Scientist: An arginine sits in a loop beside the strands of this site on our target, a bacterial PaaI family thioesterase.

The target sequence is: MDKQALQAHFEQVLADAEPEFGKFFLARFYGLDIEYVGERCRVTLPIREHTLNPVGKLHGGVLATALDVSMGHLIHHVTGQGGSTVEMKIQYLRPADSGRIVCEACFLKQGRSLAFMESRATNEDGKLIAVATATWAMPKPQG

The starting minibinder is: GEYDPEVARIVEQYTNPNILKAMAAHVTDYVDDPELEKEVEKIVQDDNATLDELHAMVKKALKAYDKEYGQ

Here is the predicted structure of the unmutated complex.
Amino acid sequence: MDKQALQAHFEQVLADAEPEFGKFFLARFYGLDIEYVGERCRVTLPIREHTLNPVGKLHGGVLATALDVSMGHLIHHVTGQGGSTVEMKIQYLRPADSGRIVCEACFLKQGRSLAFMESRATNEDGKLIAVATATWAMPKPQG
Amino acid sequence: GEYDPEVARIVEQYTNPNILKAMAAHVTDYVDDPELEKEVEKIVQDDNATLDELHAMVKKALKAYDKEYGQ
């Protein structure tokens, strides 16, 4: 692990992070790229040394963060506000240790108070790495 | 409407008490109804709440949300 490079990254993230959608500390520290394509939110997670577990594979908790972010940012994109995760279940189907993971979230059912969502994580070869299903409490309507 | 009937129907398919408790609690957080908040907290702490009671509580939370914010 290049600790000097990681320390420089951490200091840059502290300088740039803001408590806002798309800009918060975890998104910047993990290098998440967040974009919206049609009715979906796409989060790209680069695999880096600080995202690995002790056996050298992408940490399940880091991947869970990217999956959760993809669903929460889709809600924010369509409503202008943040929802809250009621529950999330993840099935980890394939390990990963390099490259980038794309998490793509969609609504399975968008109700007024509850939404049921899915996010699918794929590697650069198009193989399914993980699938999350979740229930979200929707934010109150603005005005 | 009074509440979203399609969402209510989907909720009826859930049988995990902890998920139903979480649904009720999270939806109620958006509703300004202190009596409902007390009712939800009571059922969340009740390890013996029945499936019917949990479904009824979630439906009550959905109704309160739609009453406050619905069309």

Colleague: That arginine is target R112, and the nearby strands carry K109 and the hydrophobic L114 and F116. All mutations are in the 71-residue binder, and every higher residue number belongs to the target. The structures and binding effects are all computed, not measured.

Scientist: Say V to Q at position 27 with L to Q at position 62 impairs recognition. True?

Colleague: True, predicted recognition suffers. V27 and L62 both rest against target L114, and V27 also touches S113. The variant has no reliable pose, perhaps because polar amides cover a leucine poorly.

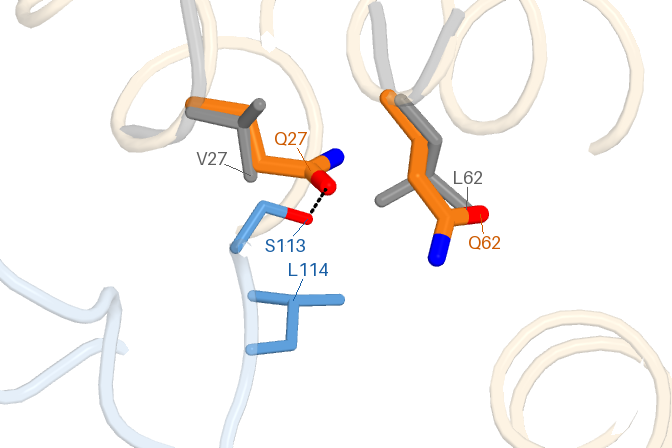
V to Q at position 27 and L to Q at position 62, with old side chains gray, new ones orange, and target S113 and L114 blue. Dashes in these pictures mark polar contacts in a single prediction; the text goes by what most predictions agree on, which may be fewer bonds.

Scientist: How does E to S at position 6 with D to T at position 66 fare?

Colleague: Far worse, by prediction. E6 forms a salt bridge with target K109, and D66 with R112. Neutral hydroxyls cannot replace those charges, which may be why no clear complex emerges.

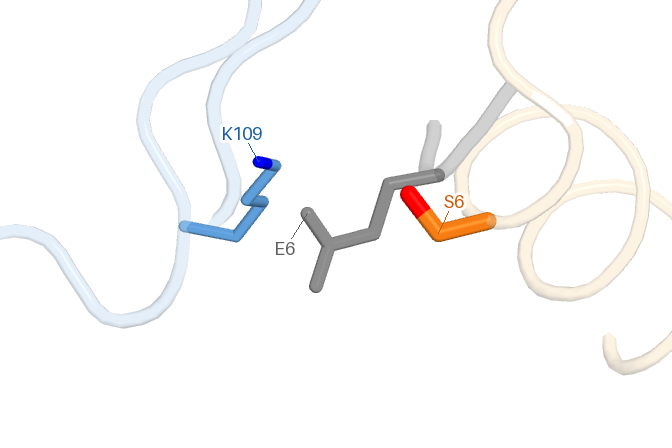
E to S at position 6 near target K109, overlaid on the earlier pose.

Scientist: Does E to N at position 2 bind more tightly or more loosely?

Colleague: Neither; predicted binding is similar. E2 has no steady contact, while N2 makes a backbone hydrogen bond to R112 without evident benefit. The start remains the running best.

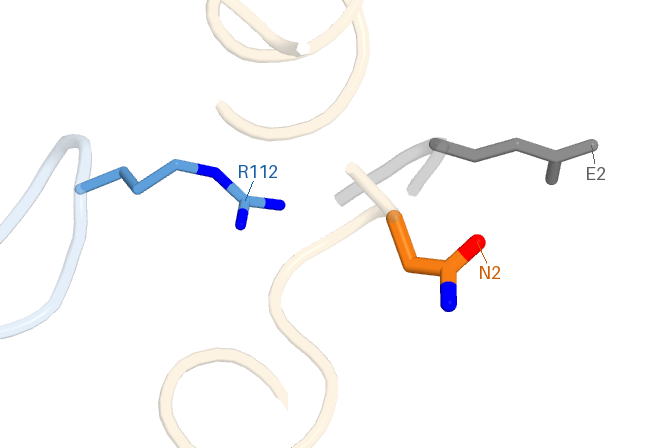
E to N at position 2 near target R112, with the old binder overlaid on the new pose.

Scientist: What's the verdict on E to L at position 6, Y to R at 14, A to Y at 22 and Y to K at 30?

Colleague: Unfavorable: much weaker predicted binding. Beforehand, E6 pairs with K109, Y14 lies on F116, A22 grazes V86, and Y30 covers A137 through K140. The new placement is uncertain, and no single mutation can be blamed.

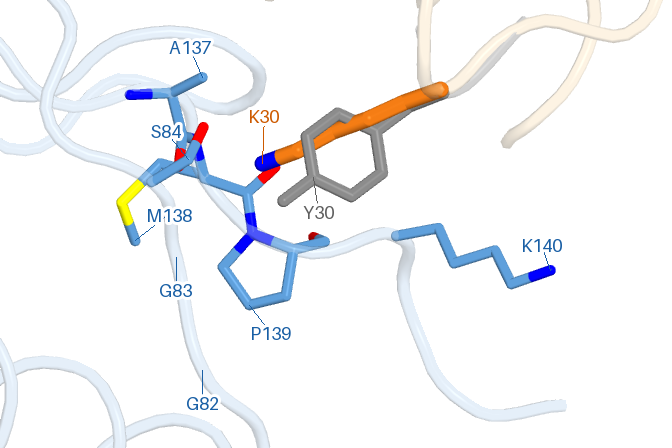
Y to K at position 30 near target S84 and A137 through K140, overlaid on the earlier pose.

Scientist: Does I to R at position 19 with D to K at position 66 cost us anything?

Colleague: Yes, much of the predicted binding. I19 leans on target E87, and D66 pairs with R112. The new contacts are unresolved, but lysine plausibly repels R112, outweighing any attraction between R19 and E87.

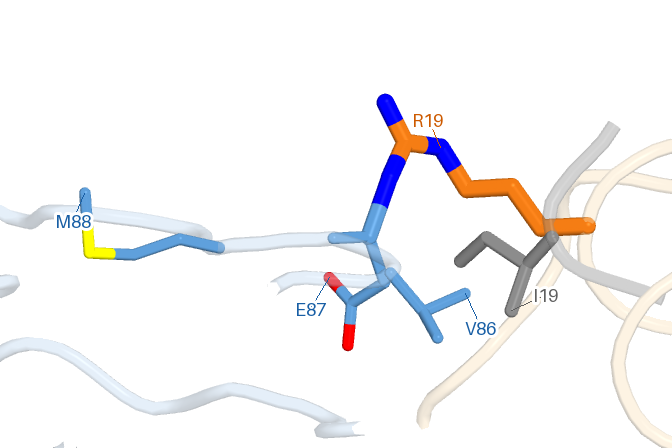
I to R at position 19 near target V86, E87 and M88.

Scientist: Suppose V to Y at position 7, I to H at 19, H to L at 26 and Y to W at 69 impair recognition. True?

Colleague: True, and severely in the model. V7 touches K109 and L114, I19 meets E87, H26 hydrogen-bonds to S84, and Y69 lies against K140 and P141. Larger rings may crowd the interface, though there is no dependable pose to check.

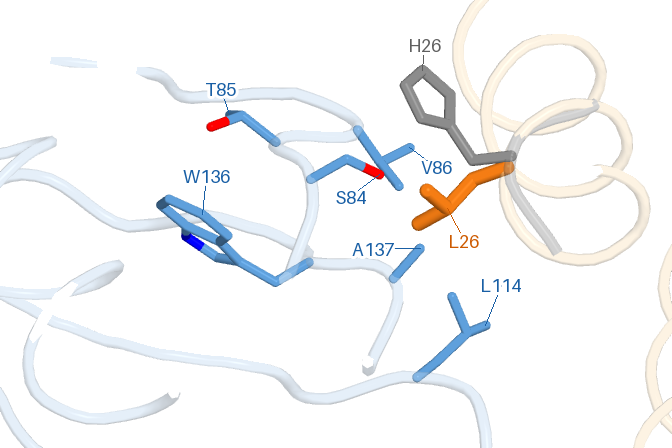
H to L at position 26 near target S84, T85 and V86, overlaid on the earlier pose.

Scientist: How does a step with I to V at position 19, L to F at 62, Y to I at 65 and D to N at 66 fare?

Colleague: It is predicted to fare far worse, with no settled placement. Y65 hydrogen-bonds to the target backbone at R112 and P139, which isoleucine's side chain cannot do. D66's charge also goes, and packing on E87 and L114 may shift.

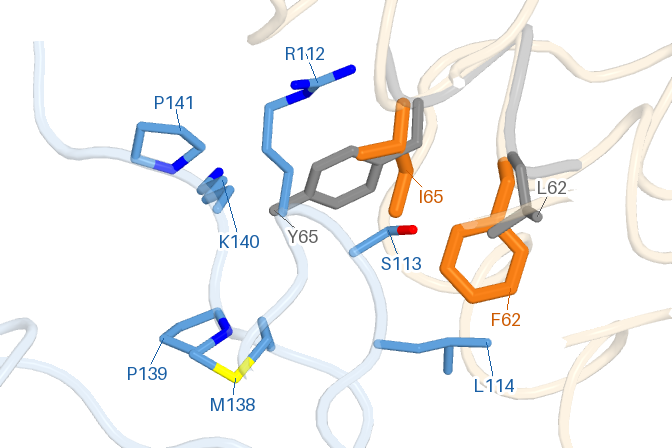
Y to I at position 65 and L to F at position 62 near target R112, L114 and P139, overlaid on the earlier pose.

Scientist: Tighter or looser with Y to R at position 30?

Colleague: Tighter, by prediction, so this becomes the running best. Tyrosine lies along A137 through K140. Arginine still touches A137 and K140, and adds hydrogen bonds to S84 and the backbone of A137 and M138. Its long reach and multiple donors probably suit those oxygens. Binder H26 also gains contact with A137.

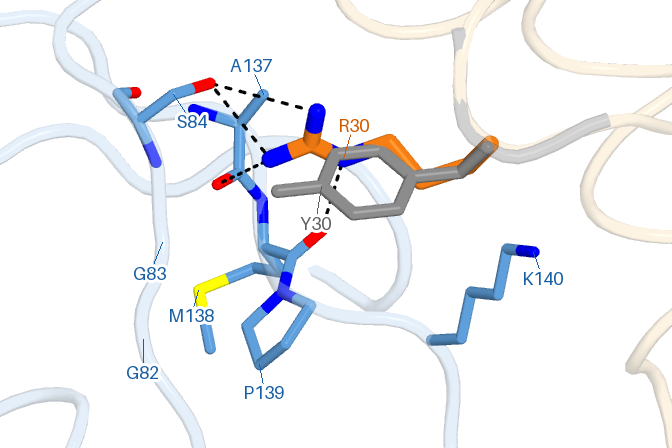
Y to R at position 30 near target S84, A137, M138 and K140.

Scientist: What's the verdict on D to T at position 4 with V to Y at position 27?

Colleague: Unfavorable: computed binding is far weaker. In the running best, D4 forms a salt bridge with K109, and V27 sits against S113 and L114. The variant cannot be placed reliably; lost charge and excess bulk are both plausible causes.

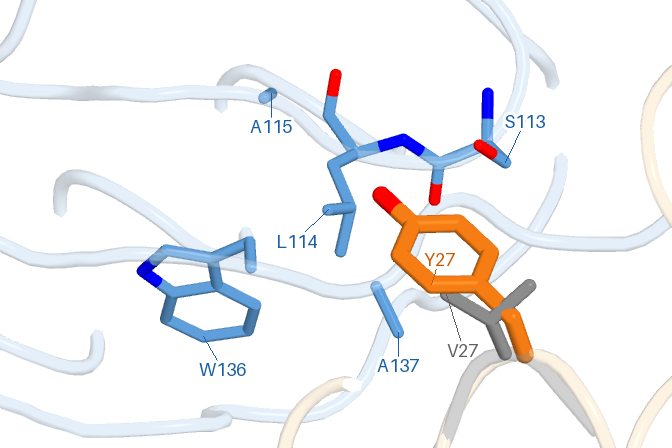
V to Y at position 27 near target S113 and L114, overlaid on the earlier pose.

Scientist: Is there a cost to E to S at position 6 with V to N at position 11?

Colleague: Yes, a large predicted loss, with no convincing pose. Serine gives up the K109 salt bridge, while asparagine puts a polar group where V11 brushes L114 and F116. Either could matter.

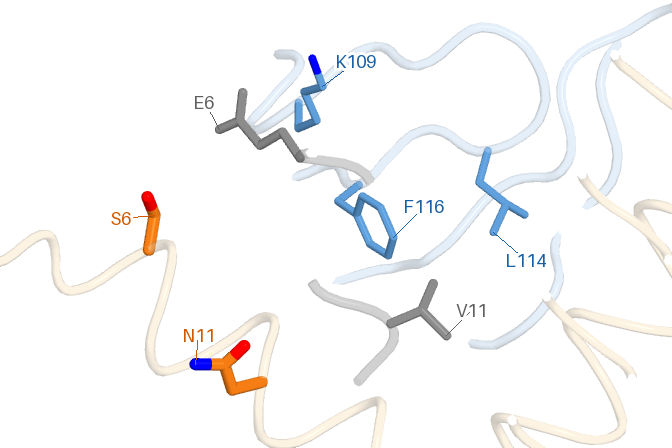
E to S at position 6 and V to N at position 11 near target K109, L114 and F116, overlaid on the earlier pose.

Scientist: H to M at position 26 would impair recognition. True?

Colleague: Not true; predicted recognition stays steady. Methionine loses the S84 hydrogen bond but lies against S84, T85, V86 and A137, while binder Y14 gains a hydrogen bond to T135. The trade seems even, and the mutation is not kept at this step.

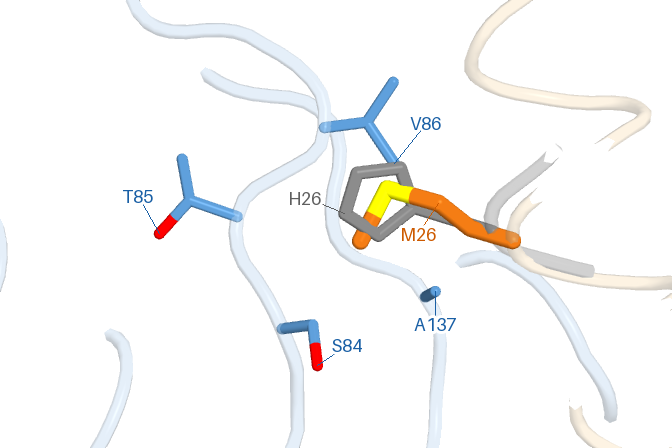
H to M at position 26 near target S84, T85, V86 and A137.

Scientist: How does E to N at position 2 with L to M at position 62 fare?

Colleague: Better in the model, and both carry forward. E2 now has a backbone hydrogen bond to R112, whereas N2 only skims it. M62 keeps leucine's contact with L114, and binder V7 loses its own. Flexible methionine may fit better, but these contacts don't explain the gain.

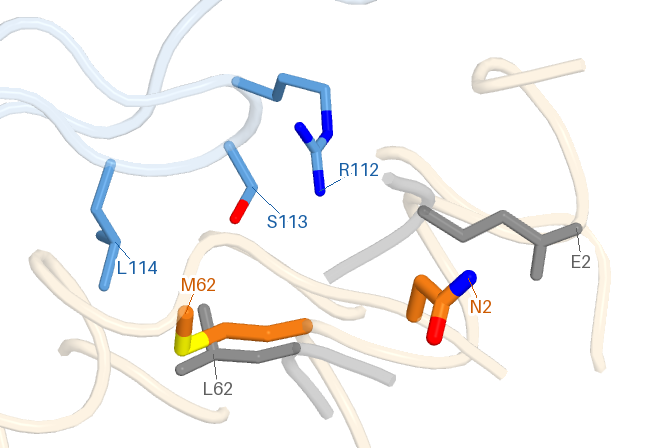
L to M at position 62 and E to N at position 2 near target R112, S113 and L114.

Scientist: Tighter or looser with N to S at position 2, E to T at 6, M to E at 23 and D to G at 66?

Colleague: Far looser, by prediction, and the pose is uncertain. The acids at 6 and 66 that pair with K109 and R112 disappear. M23 nestles against L114 and T135, where burying a glutamate is probably costly.

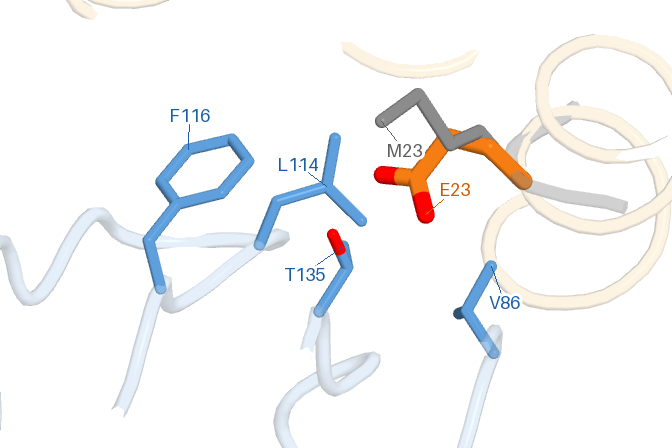
M to E at position 23 near target L114, F116 and T135, overlaid on the earlier pose.

Scientist: And the verdict on V to A at position 7?

Colleague: Indifferent: no real predicted change, so the running best stands. Valine presses on K109 and F116, which alanine hardly reaches. Binder D4 gains a hydrogen bond to the R112 backbone, possibly compensating.

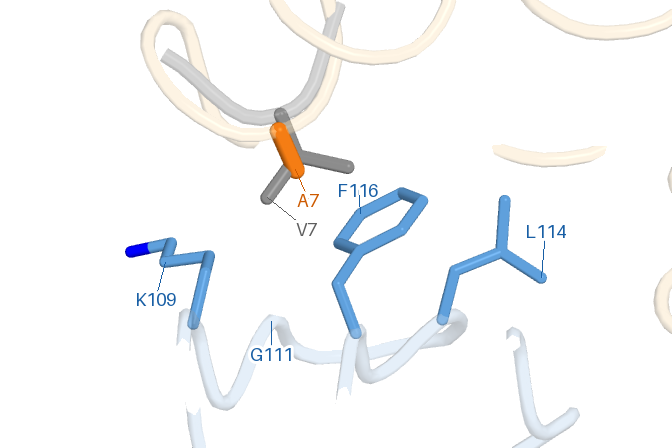
V to A at position 7 near target K109, G111 and F116.

Scientist: Do G to S at position 1, P to E at 5, V to A at 7 and H to M at 26 cost us anything?

Colleague: No, predicted binding improves, and all four are kept. Positions 1 and 5 make no steady contact before or after. A7 touches the target only lightly, M26 trades the S84 hydrogen bond for packing along S84 through V86, and D4 leaves K109 for R112. The mutations at 7 and 26 are each neutral alone, so the source of the gain is unclear.

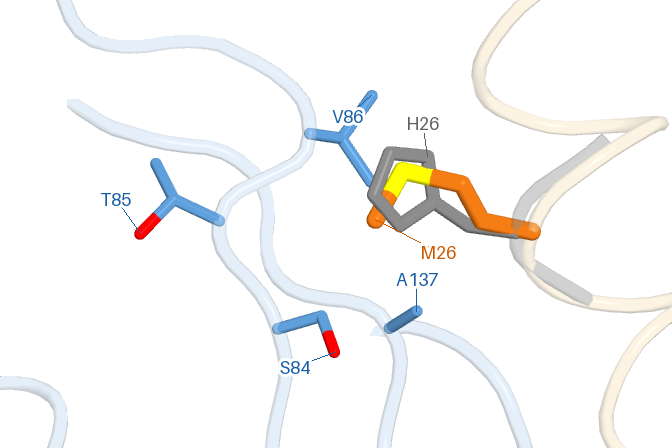
H to M at position 26 beside target S84, T85, V86 and A137.

Scientist: Say V to N at position 27, R to Y at 30, Y to N at 65 and D to N at 66 impair recognition. True?

Colleague: True, predicted recognition falls sharply, leaving no trustworthy pose. This step replaces V27 against L114, the side chains at 30 and 65 that hydrogen-bond to the target backbone, and the acid facing R112. Their effects cannot be separated.

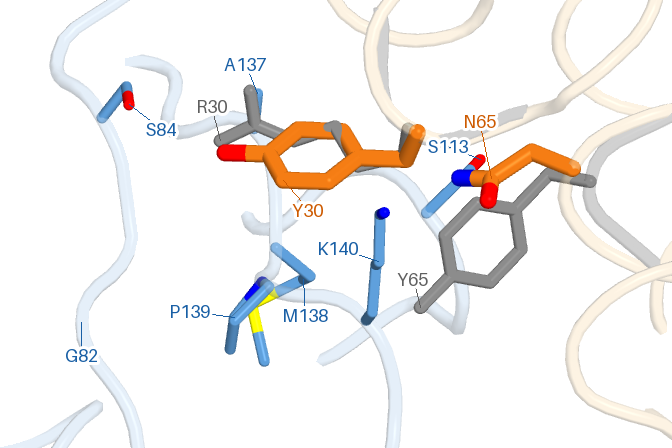
R to Y at position 30 and Y to N at position 65 near target S84, S113 and A137 through K140, overlaid on the earlier pose.

Scientist: Which design is best overall?

Colleague: The one carrying S1, N2, E5, A7, M26, R30 and M62. It is predicted to bind far better than the start, with a confidently modelled interface.

Its sequence is: SNYDEEAARIVEQYTNPNILKAMAAMVTDRVDDPELEKEVEKIVQDDNATLDELHAMVKKAMKAYDKEYGQ

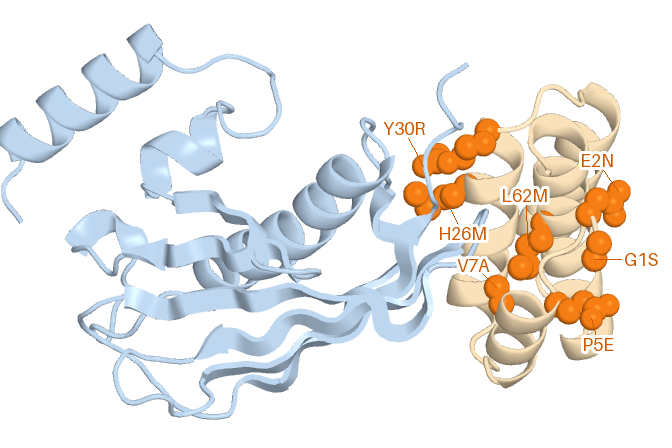
The final complex, with the target pale blue, the binder pale orange, and side chains that differ from the start as orange spheres.

Scientist: So what does this target want from a binder?

Colleague: The predictions favor arginine at position 30, donating hydrogen bonds to target S84 and the backbone of A137 and M138. That is the only gain traced to a single mutation.

They also favor hydrophobic cover for target L114 and F116 from I10, Y14, M23, V27 and M62. Around that patch, acids at 6 and 66 pair with K109 and R112, Y65 hydrogen-bonds to the loop backbones, and I19 and Y69 add packing. Position 26 accepts histidine or methionine, and position 7 valine or alanine.

The predictions argue against removing those acids, replacing Y65, putting polar groups at 23, 27 or 62, or adding a large ring at 27, though each warning rests on mutations made in combination.